Tuning a nanobody against a HIRAN domain

The chemical problem at this site was how to grip a surface that mixed charged side chains, small hydrophobic ones and exposed backbone. Polar groups buried there need new partners to replace the water they lose, while hydrophobic groups need a close fit. The target was a HIRAN domain-containing protein from a marine sediment metagenome, and the binder was a 126-residue nanobody. All structures and effects here were computed, and none came from experiment.

Target sequence: MSAIESAIVGIKFHPGSHDKLLETKDGEPVALVRQPDNKYDPNAVACEIDGQMCGFVPADQAKTLAPDIDAGRRVTATLHGYNKLTIEVKDEPDRAAAE

Starting nanobody: QVQLVESGGGLVQAGDSLRLSCAASGRTSGLYAAGWFRQALGKEREFVAVIRLSGGSTYYTDSVKGRFTISRDNAKNTVYLQMNSLKPEDTAVYYCARAYNYYTTGSSNTAPYHYWGQGTQVTVSS

Computed backbone of the complex, before any changes:
């Protein structure tokens, strides 16, 4: 298990994101949403809180995290401060598809 | 910790409807995607539908679009697959699954799905 300190970027481009981040408590989970169809970055990893788009994981970190997600590694995130993320990556998937 | 239990399968005739349910128990926080997959005899498991549990967006494989509807009831921690206008080609074991991450494209990749049910058989006779 490893932890990566990261952030949410691009916040100002998403309506309501600033207020959502201000109301969100430290330690709350952030959904990491893979966008393999993103025409600008096939490694894109969006950040959502309560289903609301809040921004993206920085592209340089998404470059390594997207393959981890796609390979089935457990990648989870929690918010701290306004826009800081702790991203946890398990060394092995918790459960691989056996079929 | 997470257990997924499918129900609602059975034997029906072509044109009939069935509603599958997938009840989750245990520590489900952080599992943002719920999907249905199916596996016909002698074939690989294939993607059917996925729903984002917050926000509710959905994706479907082409062969079920317009006939199947995935939905959720977050209060019951349950995901449904409403299957209308069933065809013999829909015959398969249907599996529900949950993932910590979800995809905007409805990917057939099963690797991100960390929890799986035991499956429920759907058989559609002509």
């Amino acid at each position: 298990m490893s932890a990566i300190e990261s952030a949410i970027v691009g916040i100002k481009f998403h309506p309501g994101s600033h207020d959502k981040l201000l109301e969100t408590k430290d330690g709350e989970p952030v959904a990491l949403v893979r966008q393999p169809d993103n025409k600008y970055d096939p490694n894109a990893v969006a950040c959502e809180i309560d289903g609301q788009m809040c921004g993206f994981v920085p592209a340089d970190q998404a470059k390594t995290l997207a393959p981890d997600i796609d390979a089935g590694r457990r990648v989870t995130a929690t918010l701290h401060g306004y826009n800081k993320l702790t991203i946890e990556v398990k060394d092995e998937p918790d459960r691989a598809a056996a079929e | 910790q997470v257990q997924l239990v499918e129900s609602g399968g059975g034997l029906v005739q072509a044109g009939d409807s069935l509603r599958l349910s997938c009840a989750a128990s245990g520590r489900t926080s952080g599992l943002y995607a719920a999907g249905w997959f199916r596996q016909a005899l002698g074939k690989e498991r294939e993607f059917v539908a996925v729903i984002r549990l917050s926000g509710g967006s959905t994706y479907y494989t082409d062969s079920v679009k317009g006939r199947f509807t995935i939905s959720r009831d977050n209060a019951k921690n349950t995901v449904y697959l409403q299957m209308n206008s069933l065809k013999p080609e829909d015959t398969a074991v249907y599996y529900c699954a949950r993932a910590y991450n979800y995809y905007t494209t409805g990917s057939s990749n099963t690797a991100p799905y960390h929890y799986w049910g035991q499956g429920t058989q759907v058989t559609v006779s002509s």

Numbering runs sequentially along each chain, with no antibody scheme. All mutations were in the binder, and target residues are always labelled as such.

In the starting model, CDR3 made most of the contacts. Y102 and T104 paired their backbones with that of target R34, while N101 hydrogen-bonded to the backbone of target L32 and V75. Y103 lay against target R34, P36, I69 and D70. From CDR2, R52 formed a salt bridge with target E48.

In round 1, P112L rendered the binder far more potent in the prediction. The CDR3 proline had only grazed target I69, D70 and G72, whereas leucine settled against target D70. T104 gained another hydrogen bond to the backbone of target R34, and N109 lost its bond to the backbone of target D70. Leucine's longer reach, or the removal of proline's backbone constraint, probably helped seat the loop. This became the running best.

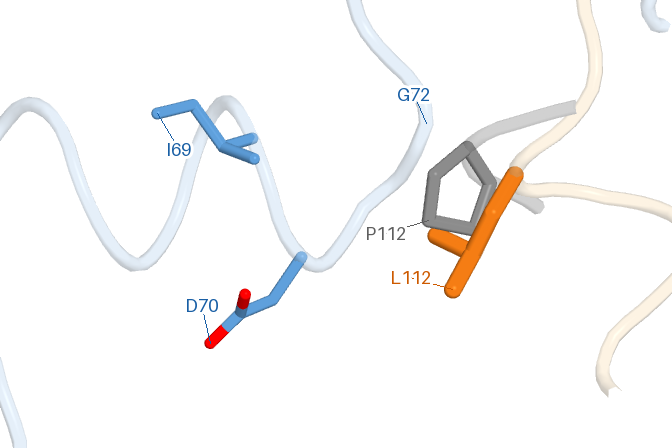
P112L beside target I69, D70 and G72, with the old side chain gray, the new one orange and target residues blue. These views use one predicted model apiece and draw its polar contacts as dashes; some don't hold up in repeat predictions, and the text doesn't count them.

Predicted affinity after Y102N, in round 2, was sharply reduced. The tyrosine had shared a backbone hydrogen bond with target R34, and the asparagine variant could not be placed reliably on the target. Asparagine has the same backbone groups, so the likely problem was trading a broad ring for a small polar side chain near target V33. The mutation was dropped.

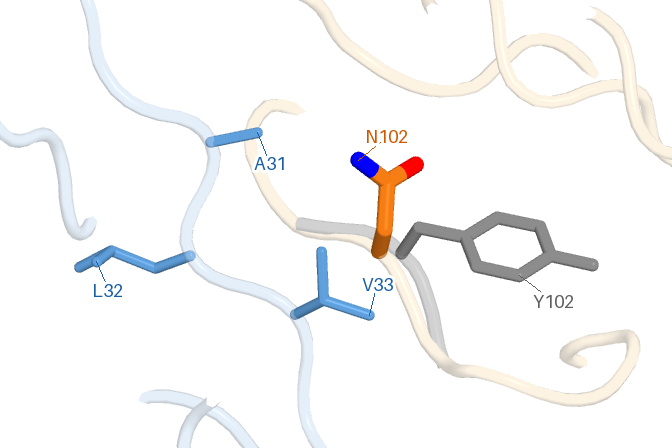
Y102N with target A31, L32 and V33.

Round 3 scored S54Q/N101Y and predicted a large loss in affinity. In CDR2, Q54 touched target D50 in place of serine's backbone bond with target G51. Y101 bonded to the backbone of target R73 and V75 but gave up asparagine's bond to target L32, and Y100 lost contact with target T76. The ring may have been too bulky, though either mutation could have been responsible. Neither was kept.

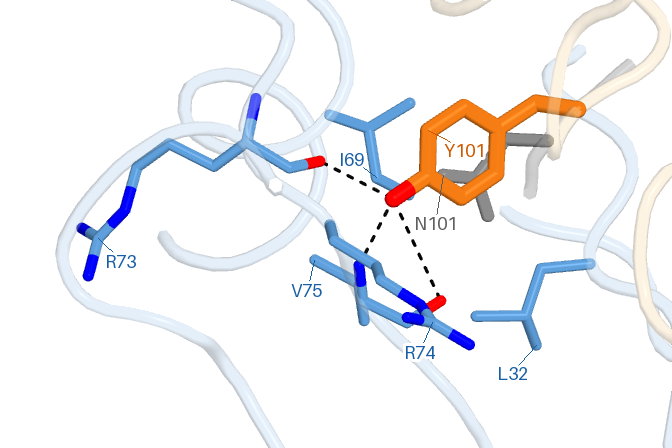
N101Y with target L32, I69, R73, R74 and V75.

Carrying Y100V/T105N in round 4, the binder was predicted to bind better than the running best. Valine still rested against target R74 and T76, without tyrosine's hydrogen bond to the arginine, which suggested that bond was dispensable. N105 kept threonine's contact with target P36 but not with target D37. T104 also lost its bond to target D37, and Y32 moved off target V30. These losses did not explain the gain. Both mutations were carried forward.

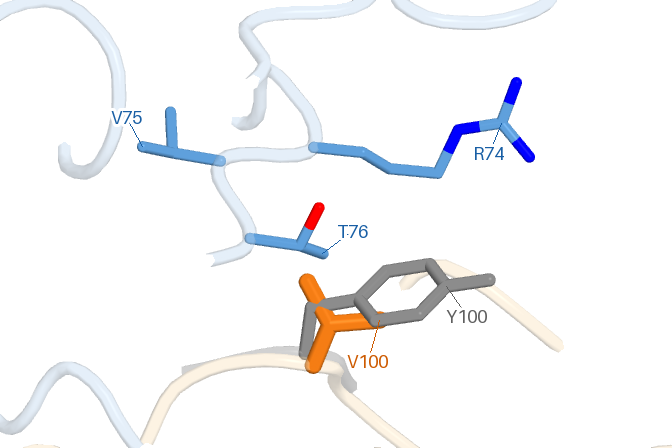
Y100V with target R74, V75 and T76.

In round 5, R52K/V100W rendered the modelled binder more potent. Lysine preserved the salt bridge to target E48, and tryptophan took over valine's contacts with target R74 and T76. In CDR1, Y32 gained contacts with target V33 and E48, including a hydrogen bond to the latter. An indole offers a broad face to arginine, and the slimmer lysine may have made room for Y32, but their contributions were not separated. The pair joined the running best.

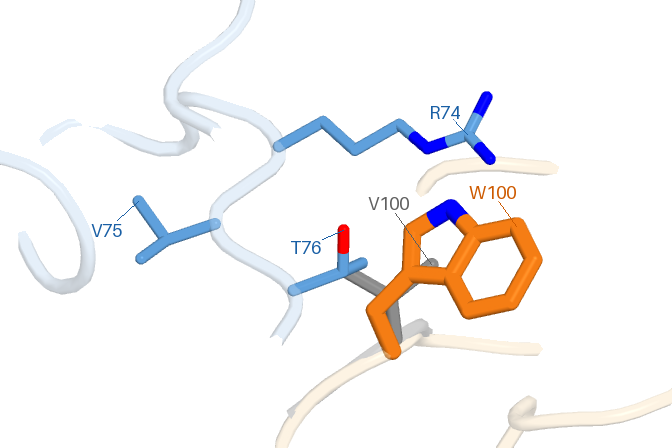
V100W with target R74, V75 and T76.

Computed affinity after round 6, N101L/T104Q, was greatly reduced. Leucine touched target L32 and I69 but could not replace asparagine's hydrogen bonds to the target backbone. Q104 kept the backbone pairing with target R34 and reached target Q35, while losing threonine's additional bond to target R34. The binder shifted, forming new hydrogen bonds elsewhere but pulling Y32 off target V33 and E48. Leaving backbone groups without partners was a plausible cost, and both mutations were discarded.

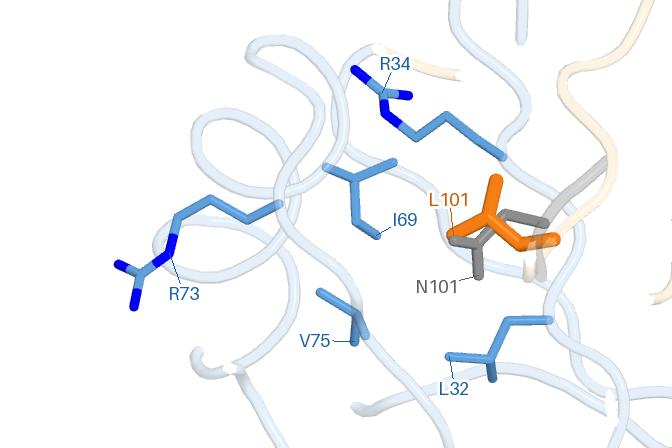
N101L with target L32, R34, I69, R73 and V75.

Variant A111H/H114S, in round 7, showed a steep loss in predicted affinity. A111 had only skimmed target G72, and H114 had made light contact with target G72, R73 and R74. The variant gave no dependable model of the complex, so any crowding at 111 or lost support at 114 remained conjecture. The running best stood.

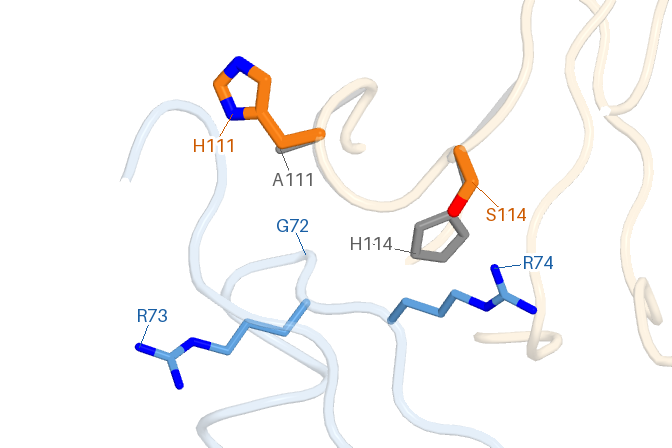
A111H/H114S laid onto the earlier design's pose, with target G72, R73 and R74.

With S54R/L112S in round 8, the binder was expected to bind far worse than the running best. S54 had been hydrogen-bonding to the backbone of target D50 and G51, and L112 had leaned on target D70. No trustworthy binding position emerged. Arginine may have been too long for that turn, and serine would have lacked leucine's reach. The pair was set aside.

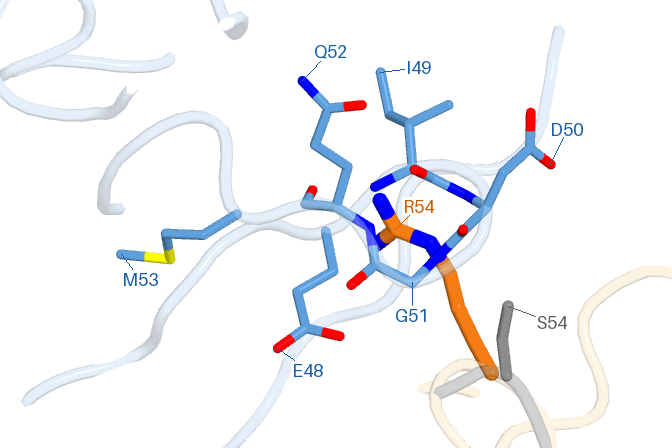
S54R laid onto the earlier design's pose, with target E48, D50, G51 and their neighbors.

In round 9, Y32F/W100E made the binder less potent in the calculations. Without the hydroxyl, F32 lost tyrosine's hydrogen bonds to target E48 and G51 and lay against target P29, V30 and A31. S54 lost its bonds to target D50 and G51 too. E100 formed a salt bridge with target R74, and Y115 gained a hydrogen bond to the same arginine, but these evidently did not cover the combined cost. Neither mutation was retained.

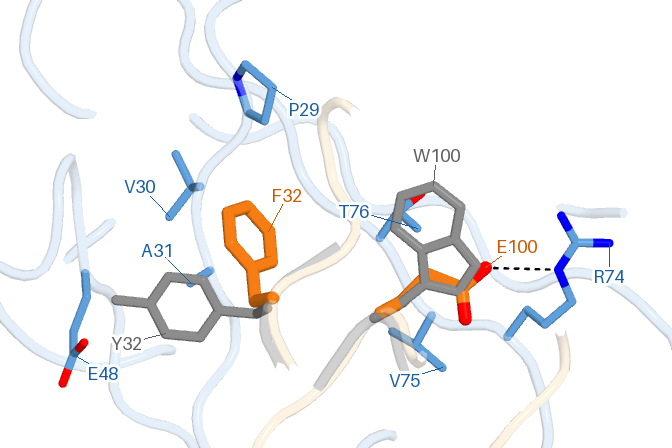
Y32F/W100E with target P29, A31, E48, R74 and T76.

Predicted affinity after S54H/Y102V, in round 10, fell a long way. Histidine merely brushed target G51, losing serine's two backbone partners. Valine kept tyrosine's contact with target V33 and its pairing with target R34, yet the binder moved and Y32 left target V33 and E48. An oversized residue at 54, an undersized one at 102, or both could have caused this. The running best was unchanged.

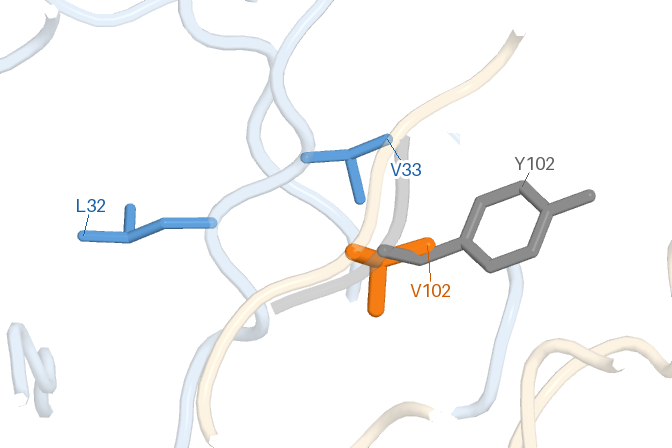
Y102V with target L32 and V33.

Round 11 scored S29E/T104V and computed a large loss in affinity. In CDR1, serine had made slight contact with target P29, and glutamate found no stable partner. Valine is shaped like threonine but lacks its hydroxyl. It kept the backbone pairing with target R34 and touched target Q35, but the additional bond to target R34 disappeared. The binder shifted, again detaching Y32 from target V33 and E48. As in round 6, this hinted that the hydroxyl mattered, without isolating it. Both mutations were dropped.

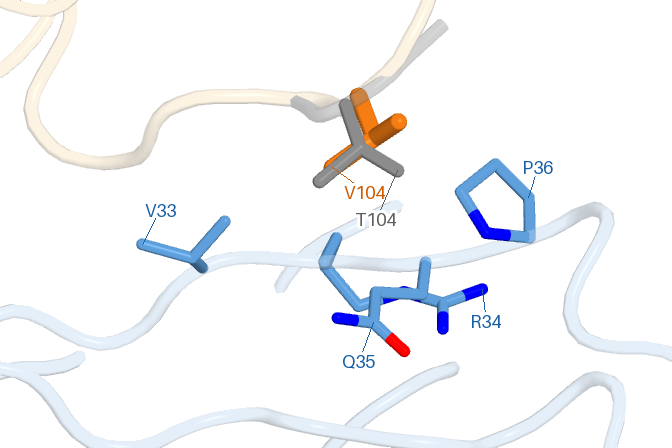
T104V with target V33, R34, Q35 and P36.

Carrying N101F/A111I in round 12, the binder was predicted to bind much worse than the running best, and its placement was too uncertain to read contacts from. Phenylalanine could not have supplied asparagine's bonds to target L32 and V75, and isoleucine added bulk near target G72. Either was a plausible cause, and neither was kept.

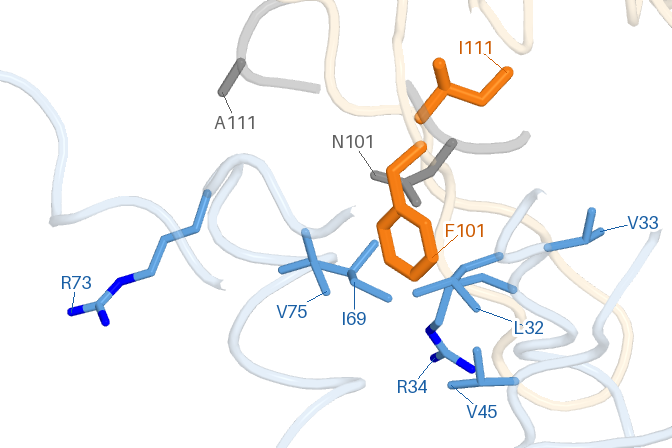
N101F/A111I laid onto the earlier design's pose, with target L32, I69, V75 and nearby residues.

In round 13, Y102W/Y113F rendered the binder more potent by prediction. Tryptophan maintained the contact with target V33 and the backbone pairing with target R34, while neither residue at 113 touched the target consistently. Unchanged contacts could not explain the gain, though better coverage of target V33 by a larger ring would fit the asparagine and valine results. Both mutations entered the running best.

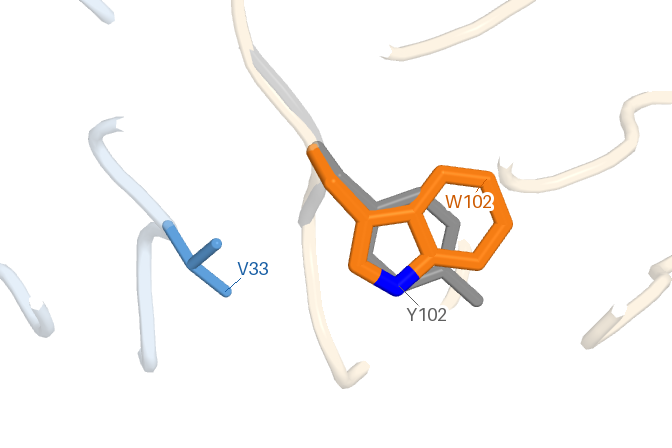
Y102W with target V33.

Modelled affinity after G30L, in round 14, was reduced. The CDR1 glycine had hardly reached target P29, while leucine met both target P29 and T76. However, Y32 lost its hold on target V33 and E48, so the added bulk apparently displaced a more useful interaction. Glycine stayed.

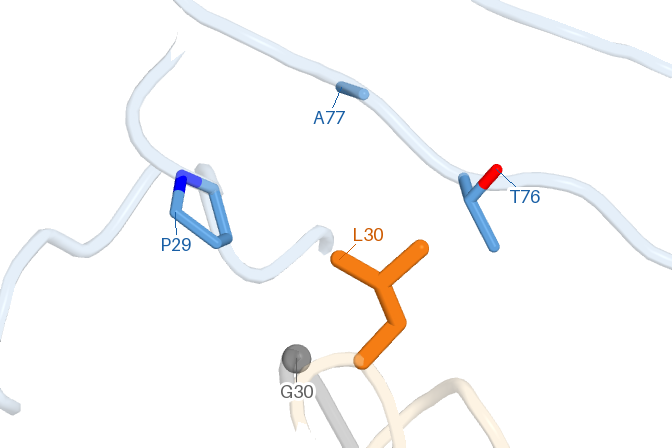
G30L with target P29, T76 and A77.

Variant Y32E/H114Q, in round 15, gave a predicted loss in affinity. Glutamate kept only the contact with target A31 and put a negative charge near target E48, where repulsion was likely. S54 lost its bonds to target D50 and G51. Histidine had by now been engaging target G72, R73 and R74, and glutamine retained only the bond to the backbone of target G72. The pair was discarded.

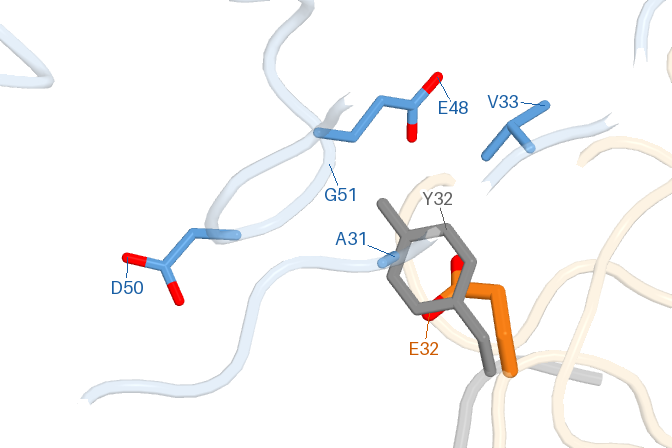
Y32E with target A31, V33, E48, D50 and G51.

With Y32M in round 16, the binder was expected to bind worse than the running best. Methionine touched target A31 but lost tyrosine's contacts with target V33, E48 and G51. As with phenylalanine and glutamate here, S54 also let go of target D50 and G51. This single mutation suggested that tyrosine's ring and hydroxyl helped hold CDR2 in place, and tyrosine was retained.

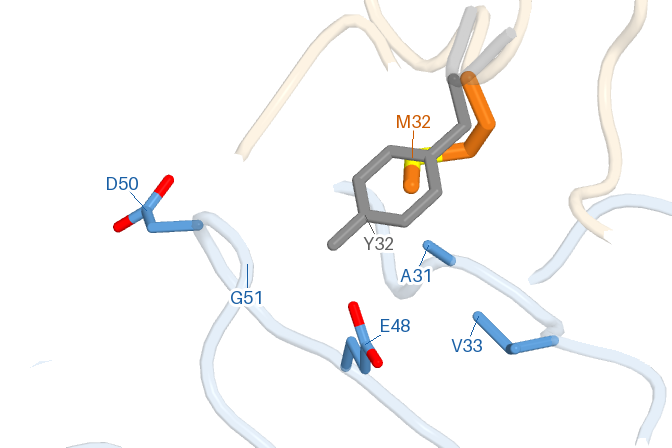
Y32M with target A31, V33, E48, D50 and G51.

In round 17, N105T rendered the binder far less potent in the model. Restoring the original threonine kept the contact with target P36 and brought back both its own contact and T104's hydrogen bond with target D37. Meanwhile, Y32 came away from target V33 and E48. Engaging target D37 may have tilted the binder at the expense of CDR1, and asparagine stayed.

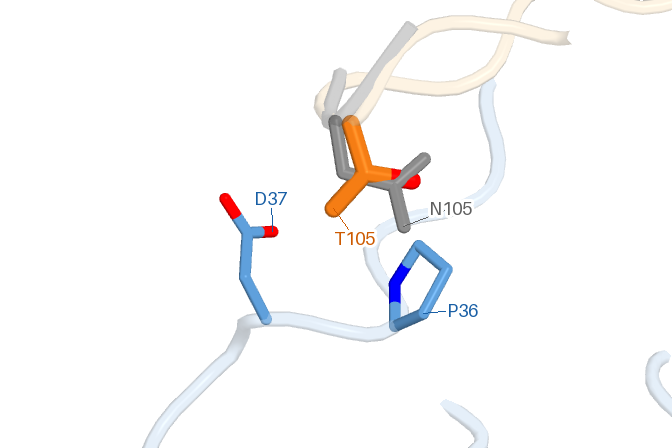
N105T with target P36 and D37.

The best design overall came from round 13 and carried R52K/Y100W/Y102W/T105N/P112L/Y113F. Its interface was modelled with confidence, and its predicted binding was far better than that of the starting nanobody.

Final nanobody: QVQLVESGGGLVQAGDSLRLSCAASGRTSGLYAAGWFRQALGKEREFVAVIKLSGGSTYYTDSVKGRFTISRDNAKNTVYLQMNSLKPEDTAVYYCARAWNWYTNGSSNTALFHYWGQGTQVTVSS

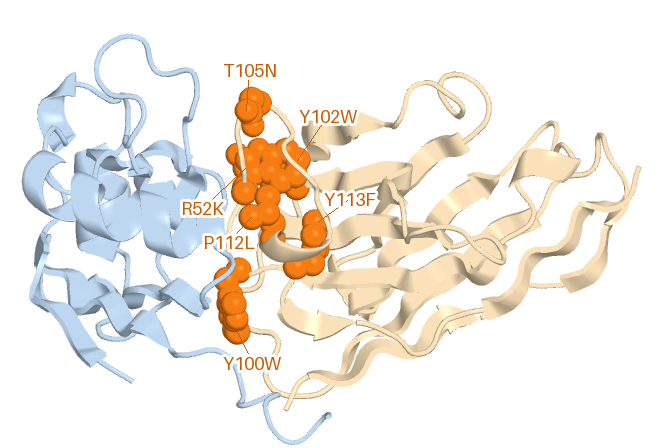
The whole final complex, with the target pale blue, the binder pale orange and side chains that differ from the start as orange spheres.

For this target, the predictions favored a CDR3 that paired with exposed backbone and covered the side chains beside it. That meant small polar residues at 101 and 104, with asparagine bridging target L32 and V75 and threonine bonding to target R34. It also meant large aromatics at 100, against target R74 and T76, and at 102, against target V33. Leucine at 112, next to target D70, and asparagine at 105, next to target P36, each had support from a single mutation. H114 bonded to target G72, R73 and R74, and Y103 was a central contact that was never varied. Outside CDR3, the favored arrangement was tyrosine at 32 and a positive charge at 52, both facing target E48, with serine at 54 against target D50 and G51.

The predictions argued against a small polar residue at 102, bulk at 30 and, less certainly because the mutations came in pairs, bulk at 54, 101 or 111 and negative charge near target E48. Above all, they disfavored adding a local contact at the price of the hydrogen bonds around Y32.